# Designing a minibinder against a YdhG-like protein

How does a small protein grip a surface crowded with positive charge? This site, on a YdhG-like domain-containing protein from Paenibacillaceae, mixes lysines and arginines with a tryptophan, a histidine and aliphatic side chains, so a binder must reconcile charge, hydrogen bonding and nonpolar packing.

Target sequence: MTAKKDNNKTKKLTGQEQAEKFLSELNHPLKPEIEYVRNIIREANDQLSEHMKWNAPSYFIHGDDRITFNLHGKEGFRLIFHCGSKVTEHAKGKPLFEDSTELLEWLAGDRAAIRFRSLDEIELKKESLKQVVNKWIDVTKDI

Starting binder, a helical protein of 89 residues: HRKPRAEVERELRELRQFLRKNVPEVKTPKDLREFGDFLESNEFGGSAPFQRAVAEIRANPGMTSAELRALVERAYQEYAALYRREYAR

Predicted starting complex, target first:
Amino acid sequence: MTAKKDNNKTKKLTGQEQAEKFLSELNHPLKPEIEYVRNIIREANDQLSEHMKWNAPSYFIHGDDRITFNLHGKEGFRLIFHCGSKVTEHAKGKPLFEDSTELLEWLAGDRAAIRFRSLDEIELKKESLKQVVNKWIDVTKDI
Amino acid sequence: HRKPRAEVERELRELRQFLRKNVPEVKTPKDLREFGDFLESNEFGGSAPFQRAVAEIRANPGMTSAELRALVERAYQEYAALYRREYAR
């Protein structure tokens, strides 16, 4: 894949171009792992669009974010599964669904996280990650 | 478990910078709610200082940008004190 020239600061970058620029400039010990997870998300669901939110790549559908990277820390990173701008009845209740992959660590009934620390961990979780990405979108797309 | 103080201070400086980069300009109560959710999405967000900060955010939909920045800085300082006691040699 040929890298796009980043030479025109007056031209608006697309959300995907912003994420690509962010990643190209990223100084994180797990940068290759972050990029690998990004590719997994994009391969899992082609209806997701990419832009930047909270200073990290974020994935949205129908104009509202659902999966966002959190890159704080040097020993690992997280994907945050959420409902974007929507306040759901699940915020203080039961999880949106029973996660058969068991990858999700629920932060609230409508917010969850997955933590990654190494390439080996990501490879082991890859197929389950694709499943949970699609399940999250299926469950939350009409919120 | 415990680690060199220089490492603890580096981690705390990085956390402070991370927080400052992510504190939003508050234009609507939605900005506050989303930021509260953002704080909780971090491991440090489970700590007592940040749980108290999130509770204040949720209780005060009229909080201004300046008030939010001050709140986050206060939560950071309280967290940093706890972190040093727990992890610094």

Every structure and change in binding here is computed, not measured. Each variant is compared with the parent sequence, the best design so far, which stays unless a variant replaces it. Residues belong to the binder unless marked as the target's.

Variant 1. Asparagine replaces Arg10, near target Lys74; leucine replaces Phe38, which rests on target Trp54; and arginine replaces Asn42, which hydrogen-bonds to target Asn70. Engineered into the parent sequence, these mutations greatly loosen predicted binding. No reliable pose emerges. Arg42 may be repelled by target Arg78, though no mutation is isolated.

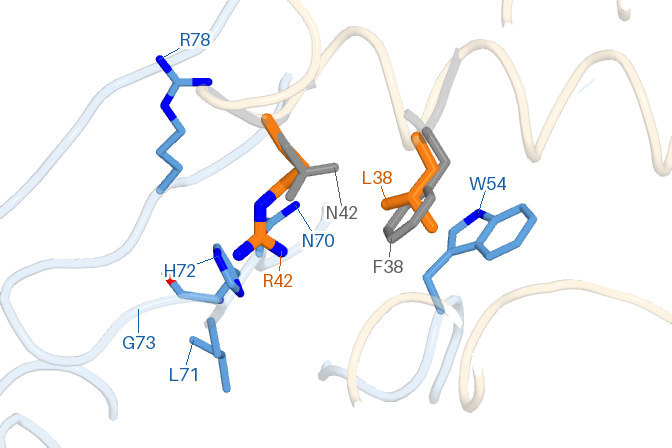
Arg42 and Leu38 overlaid on the parent pose near target Trp54, Asn70 and Arg78, with old side chains gray, new ones orange and target residues blue. These views use one predicted model apiece and draw its polar contacts as dashes; the description keeps to bonds found in a majority of the models.

Variant 2. Glycine goes in place of Asn22, which touches target Trp54 and hydrogen-bonds to target Asn55, and glutamine in place of Glu25, which has no steady contact. Put simply, the binder is predicted to stick less tightly. Gly22 only grazes target Asn55, so the missing amide side chain probably matters.

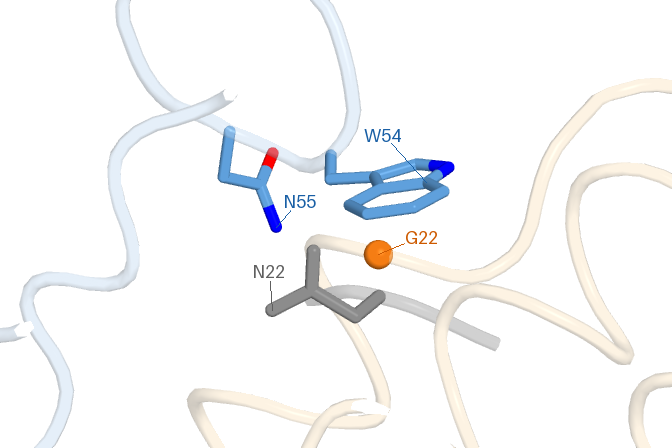
Glycine in place of Asn22, beside target Trp54 and Asn55.

Variant 3. Leucine again replaces Phe38, and glutamate replaces Ser41, which sits in helix 2 against target Asn70, Arg78 and Ile80. Under these mutations, predicted affinity holds roughly steady. Leu38 still covers target Trp54, and Glu41 gains a salt bridge to target Arg111. Both may be neutral, or their effects may cancel.

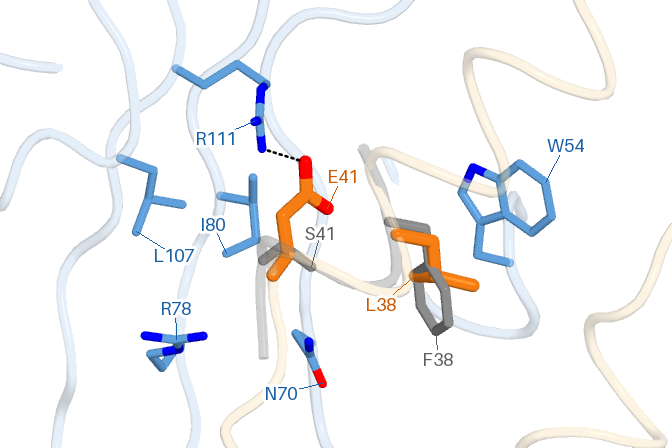
Glu41 and Leu38 with target Trp54, Asn70, Arg78 and Arg111.

Variant 4. Glutamine replaces Glu14, which pairs with target Lys74, and valine replaces Arg33, which touches target Val87 and hydrogen-bonds to the backbone of target Ser85. These mutations loosen modelled binding. The salt bridge disappears, and Val33 merely leans on target Ser85, lacking a side-chain donor. Either loss could be responsible.

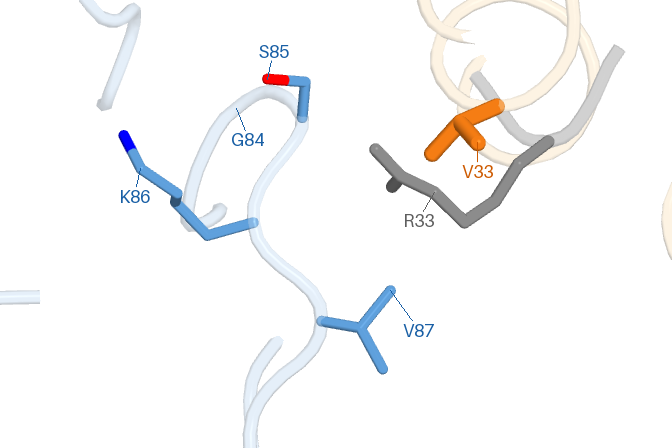
Valine in place of Arg33, beside the target loop from Gly84 to Val87.

Variant 5. Lysine takes the place of Glu40, a salt-bridge partner of target Arg111, and phenylalanine that of Ser41, against target Ile80. The binder is expected to stick far less tightly. It finds no dependable pose, perhaps because lysine repels the arginine or the ring crowds a serine-sized space.

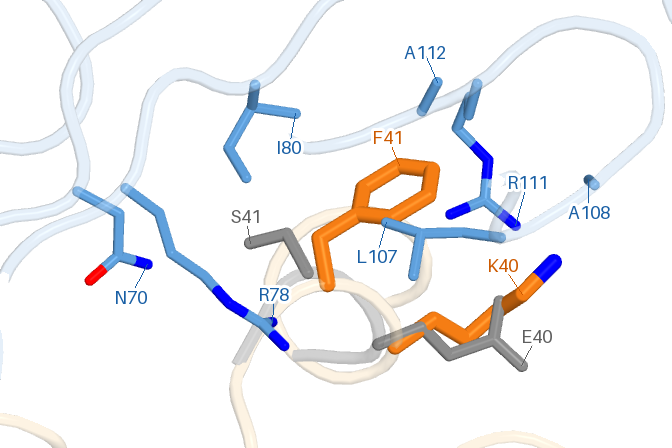
Phe41 and Lys40 overlaid on the parent pose near target Ile80, Leu107 and Arg111.

Variant 6. Asparagine replaces Glu14, the partner of target Lys74, and tyrosine replaces Phe18, which lies on target His72. Computed affinity stays about level. Tyr18 keeps the ring contact, while Asn14 disengages and the Leu15 and Lys21 contacts lapse. The salt bridge looks dispensable, which casts suspicion on Val33 in variant 4.

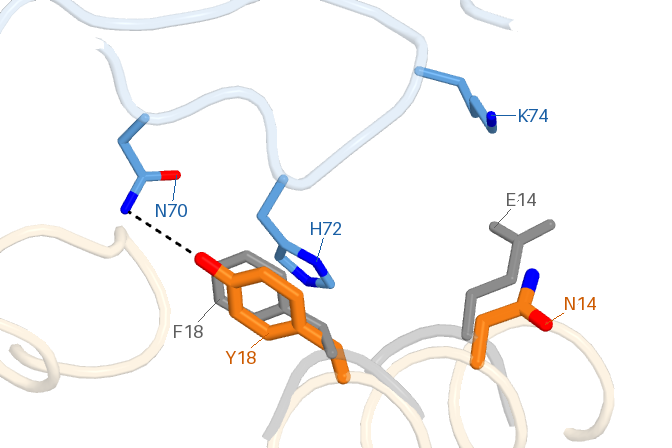
Tyr18 and Asn14 with target Asn70, His72 and Lys74.

Variant 7. Tyrosine goes in place of Lys30, which touches target Ser85, and leucine in place of Ser41, the hydrogen-bond partner of target Asn70. Together they sharply loosen predicted binding. The pose becomes uncertain. As in variant 5, nonpolar bulk at 41 may suit its polar surroundings poorly, though Tyr30 could contribute.

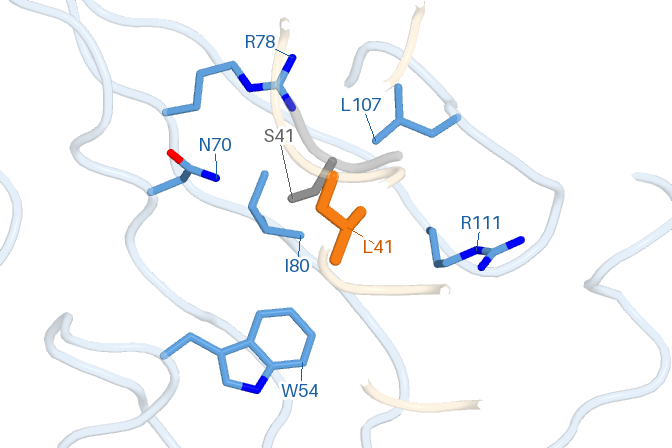
Leucine in place of Ser41, among target Asn70, Arg78, Ile80 and Arg111.

Variant 8. Glutamate replaces Lys21, tyrosine replaces Phe38 and glutamine replaces Asn42, residues that meet target Asn55, Trp54 and Asn70 respectively. Put simply, the modelled binder sticks much less tightly. No convincing pose remains. An added hydroxyl or longer amide might fit badly, but the cause is unresolved.

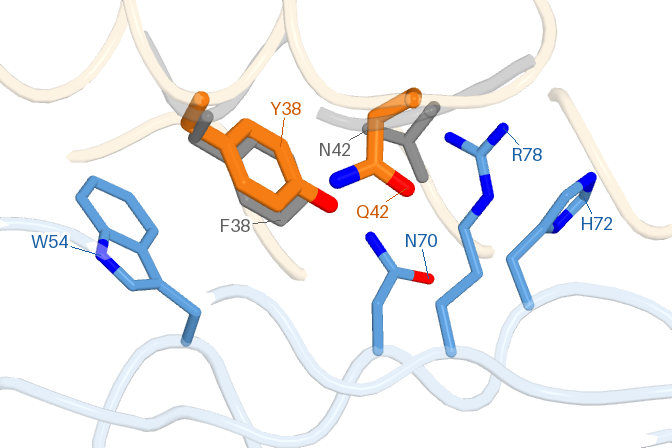
Gln42 and Tyr38 overlaid on the parent pose near target Trp54, Asn70 and His72.

Variant 9. In helix 1, asparagine replaces Phe18, on target His72, and tyrosine replaces Asn22, against target Trp54 and Asn55. Predicted affinity goes down steeply. With no settled pose, we can only infer that 18 needs its ring, that 22 cannot house one, or both.

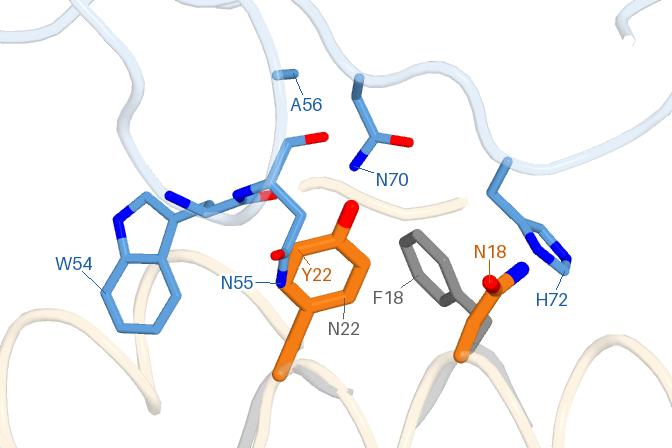
Tyr22 and Asn18 overlaid on the parent pose near target Trp54, Asn55 and His72.

Variant 10. Lysine goes in place of Asp37 and serine in place of Glu40, both salt-bridged to target Arg111. These mutations greatly loosen computed binding. Lys37 reaches instead for the backbone of target Gly84 and Lys86, Ser40 scarcely makes contact, and Arg33 loses its hold. Stripping both carboxylates from the arginine probably explains the drop.

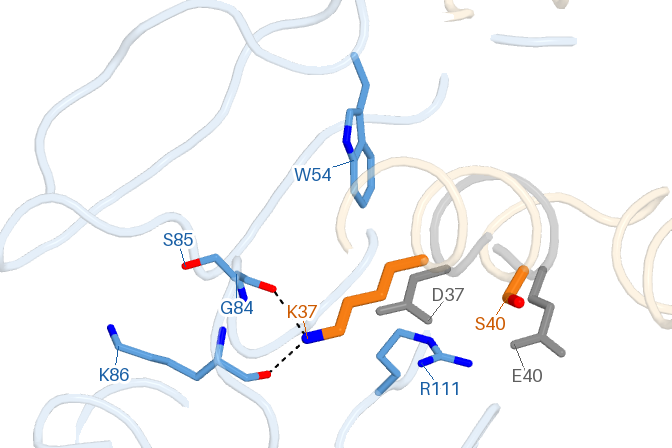
Lys37 and Ser40 with target Gly84, Lys86 and Arg111.

Variant 11. Glutamate replaces Phe18, on target His72, and aspartate replaces Ser41, beside target Asn70 and Arg78. The binder is predicted to stick far less tightly. No trustworthy pose appears. Since variant 3 tolerates an acid at 41, the lost ring is the likelier cause.

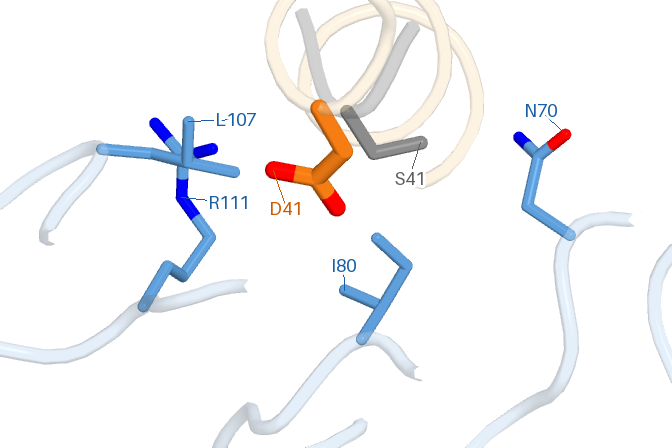
Aspartate in place of Ser41, overlaid on the parent pose near target Asn70, Ile80 and Arg111.

Variant 12. Valine replaces Glu14, paired with target Lys74; tyrosine replaces Asn22, by target Trp54; and histidine replaces Phe44, on target His72. Expected affinity falls sharply. The binder again has no clear pose. Tyr22 recurs from variant 9, suggesting crowding, although weaker nonpolar packing by His44 is also plausible.

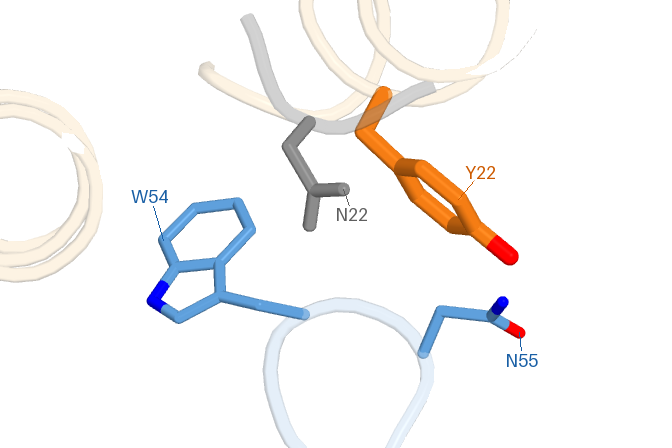
Tyrosine in place of Asn22, beside target Trp54 and Asn55.

Variant 13. Proline replaces Glu34, glutamate replaces Asp37 and aspartate replaces Glu43, whose salt bridges reach target Lys53, Arg111, and Arg78 with Arg115, respectively. Engineered into the parent sequence, they severely loosen predicted binding. No pose is well defined. Proline probably disrupts helix 2, and the resized acids may miss their partners.

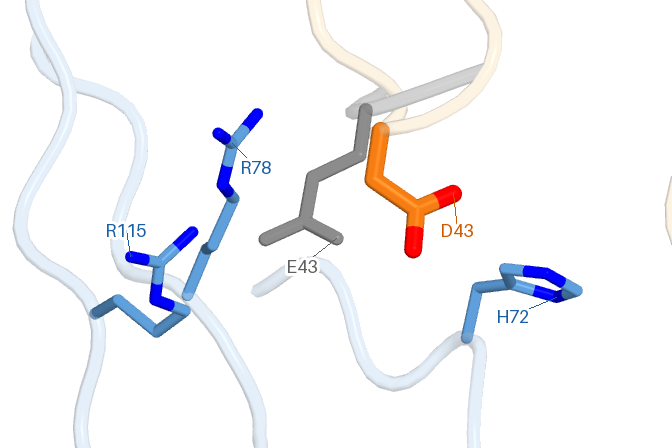
Aspartate in place of Glu43, overlaid on the parent pose near target Arg78 and Arg115.

Variant 14. Tyrosine replaces Phe18, on target His72, while alanine replaces Val23 and asparagine replaces Thr28, neither in steady contact. Put simply, the binder is predicted to stick more tightly, and this becomes the parent sequence. Tyr18 stays on the histidine, Ala23 and Asn28 remain unengaged, and the Lys21 and Lys30 contacts fade. The contacts do not explain the gain.

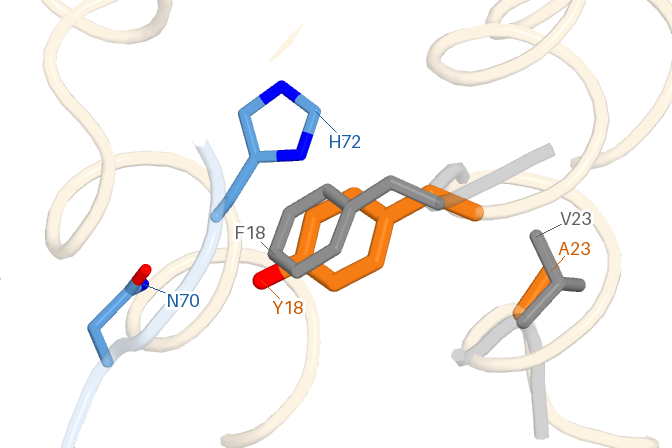
Tyr18 and Ala23, with target Asn70 and His72.

Variant 15. Tyrosine replaces Leu15, which brushes target His72; threonine replaces Asn42, hydrogen-bonded to target Asn70 and Arg78; and aspartate replaces Arg58, near target Arg111. Modelled affinity goes down markedly. The pose shifts, Tyr15 still only brushes the histidine, Thr42 and Asp58 hold nothing, and Arg33 and Ser41 lose hydrogen bonds. Asn42 may help position the binder.

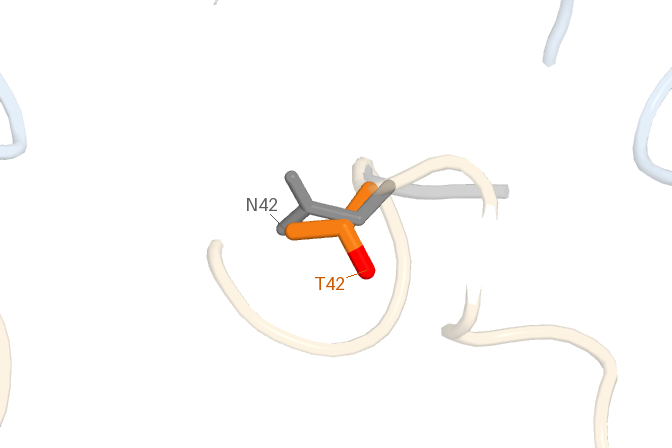
Threonine in place of Asn42, with the old binder overlaid on the new pose.

Variant 16. Valine returns in place of Ala23, which has no steady contact, and aspartate replaces Ser41, now touching target Trp54, Asn70, Arg78 and Ile80. The pair tightens predicted binding and is carried forward. Asp41 keeps the backbone hydrogen bond with target Arg78, packs against target Ile80 and Leu107, and forms a salt bridge with target Arg111. That charge pairing probably helps, though Val23 may contribute as Lys21 and Asn22 regain contacts.

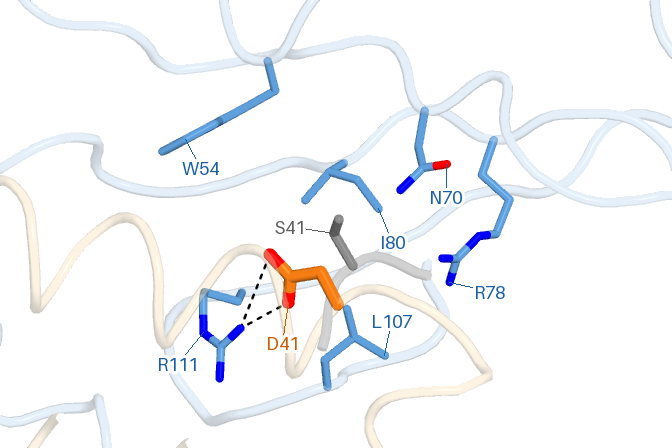
Aspartate in place of Ser41, among target Arg78, Ile80, Leu107 and Arg111.

Variant 17. Phenylalanine returns in place of Tyr18, on target His72, and glutamate replaces Ala66, in helix 4 without steady contact. The binder is expected to stick more tightly, and this becomes the parent sequence. Phe18 keeps the ring contact and Glu66 stays unengaged. Glu25 and Val26 now reach target Trp54 and Lys30 regains target Ser85, while Asp41 leaves target Ile80. Subtle reseating or added negative charge could explain the gain.

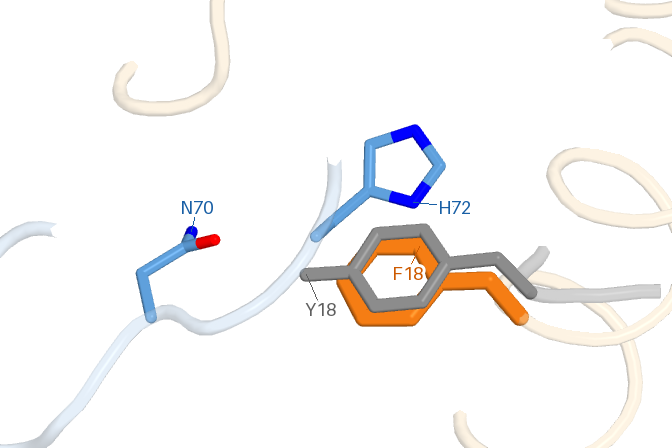
Phenylalanine in place of Tyr18, beside target Asn70 and His72.

Variant 18. Tryptophan replaces Arg33, hydrogen-bonded to the backbone of target Gly84 and Ser85, and histidine replaces Arg58, near target Arg111. Predicted affinity drops steeply. Neither new residue makes steady contact, and Glu25 and Val26 leave target Trp54. Echoing variant 4, the loop seems to favor arginine's long reach and hydrogen-bond donors.

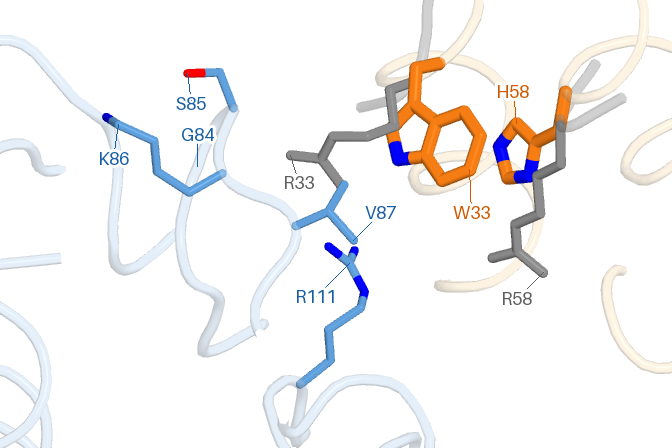
Trp33 and His58 with target Gly84, Ser85, Val87 and Arg111.

Variant 19. Glutamate replaces Arg10, near target Lys74; tyrosine replaces Phe18, on target His72; and serine replaces Asp41, paired with target Arg111. These mutations loosen computed binding. Glu10 finds no partner, Tyr18 stays on the histidine, and Ser41 regains target Asn70 and Ile80 but forfeits the salt bridge, a plausible cost. The Glu25, Val26 and Lys30 contacts also vanish.

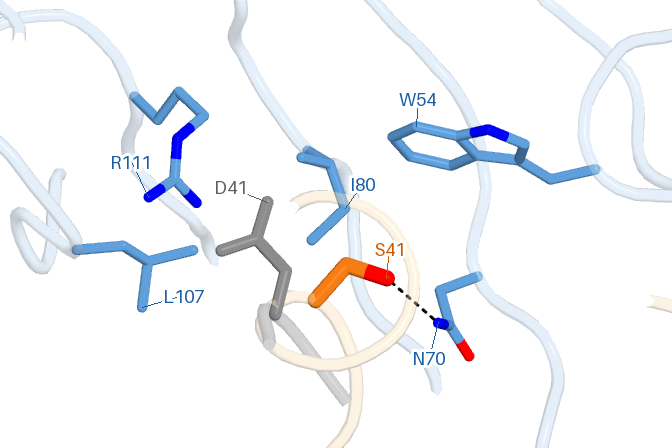
Serine in place of Asp41, among target Asn70, Ile80 and Arg111.

Variant 17 is the best overall, with a confidently modelled interface and predicted binding far better than at the start. Its net mutations are asparagine in place of Thr28, aspartate in place of Ser41 and glutamate in place of Ala66.

Final sequence: HRKPRAEVERELRELRQFLRKNVPEVKNPKDLREFGDFLEDNEFGGSAPFQRAVAEIRANPGMTSEELRALVERAYQEYAALYRREYAR

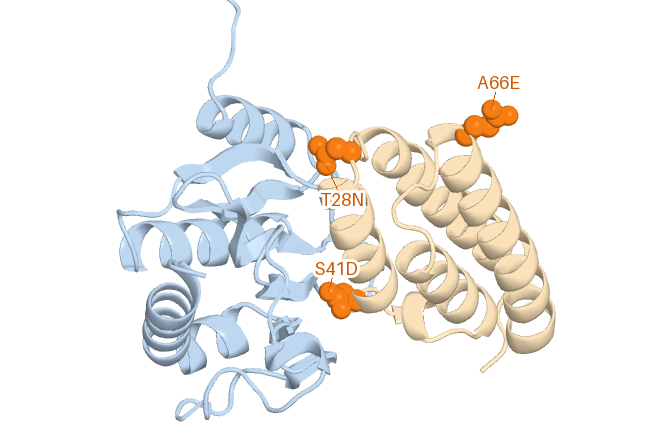
The final complex, target pale blue and binder pale orange, with side chains that differ from the start as orange spheres.

The predictions favor a binder that meets the target's charge with well-placed acids: Asp37, Glu40 and Asp41 around target Arg111, Glu34 at target Lys53, and Glu43 at target Arg115. They favor phenylalanine or tyrosine at 18 on target His72, supported by Phe44, and nonpolar cover from Phe35 and Phe38 on target Trp54. They also favor asparagines at 22 and 42, for target Asn55 and Asn70, and arginine at 33 for the target loop backbone. The salt bridge to target Lys74 appears optional.

Because the mutations always come in groups, the warnings are inferences. The predictions argue against lysine at 37 or 40, nonpolar bulk at 41, losing the ring at 18, replacing Asn22, Arg33 or Asn42, and proline within helix 2.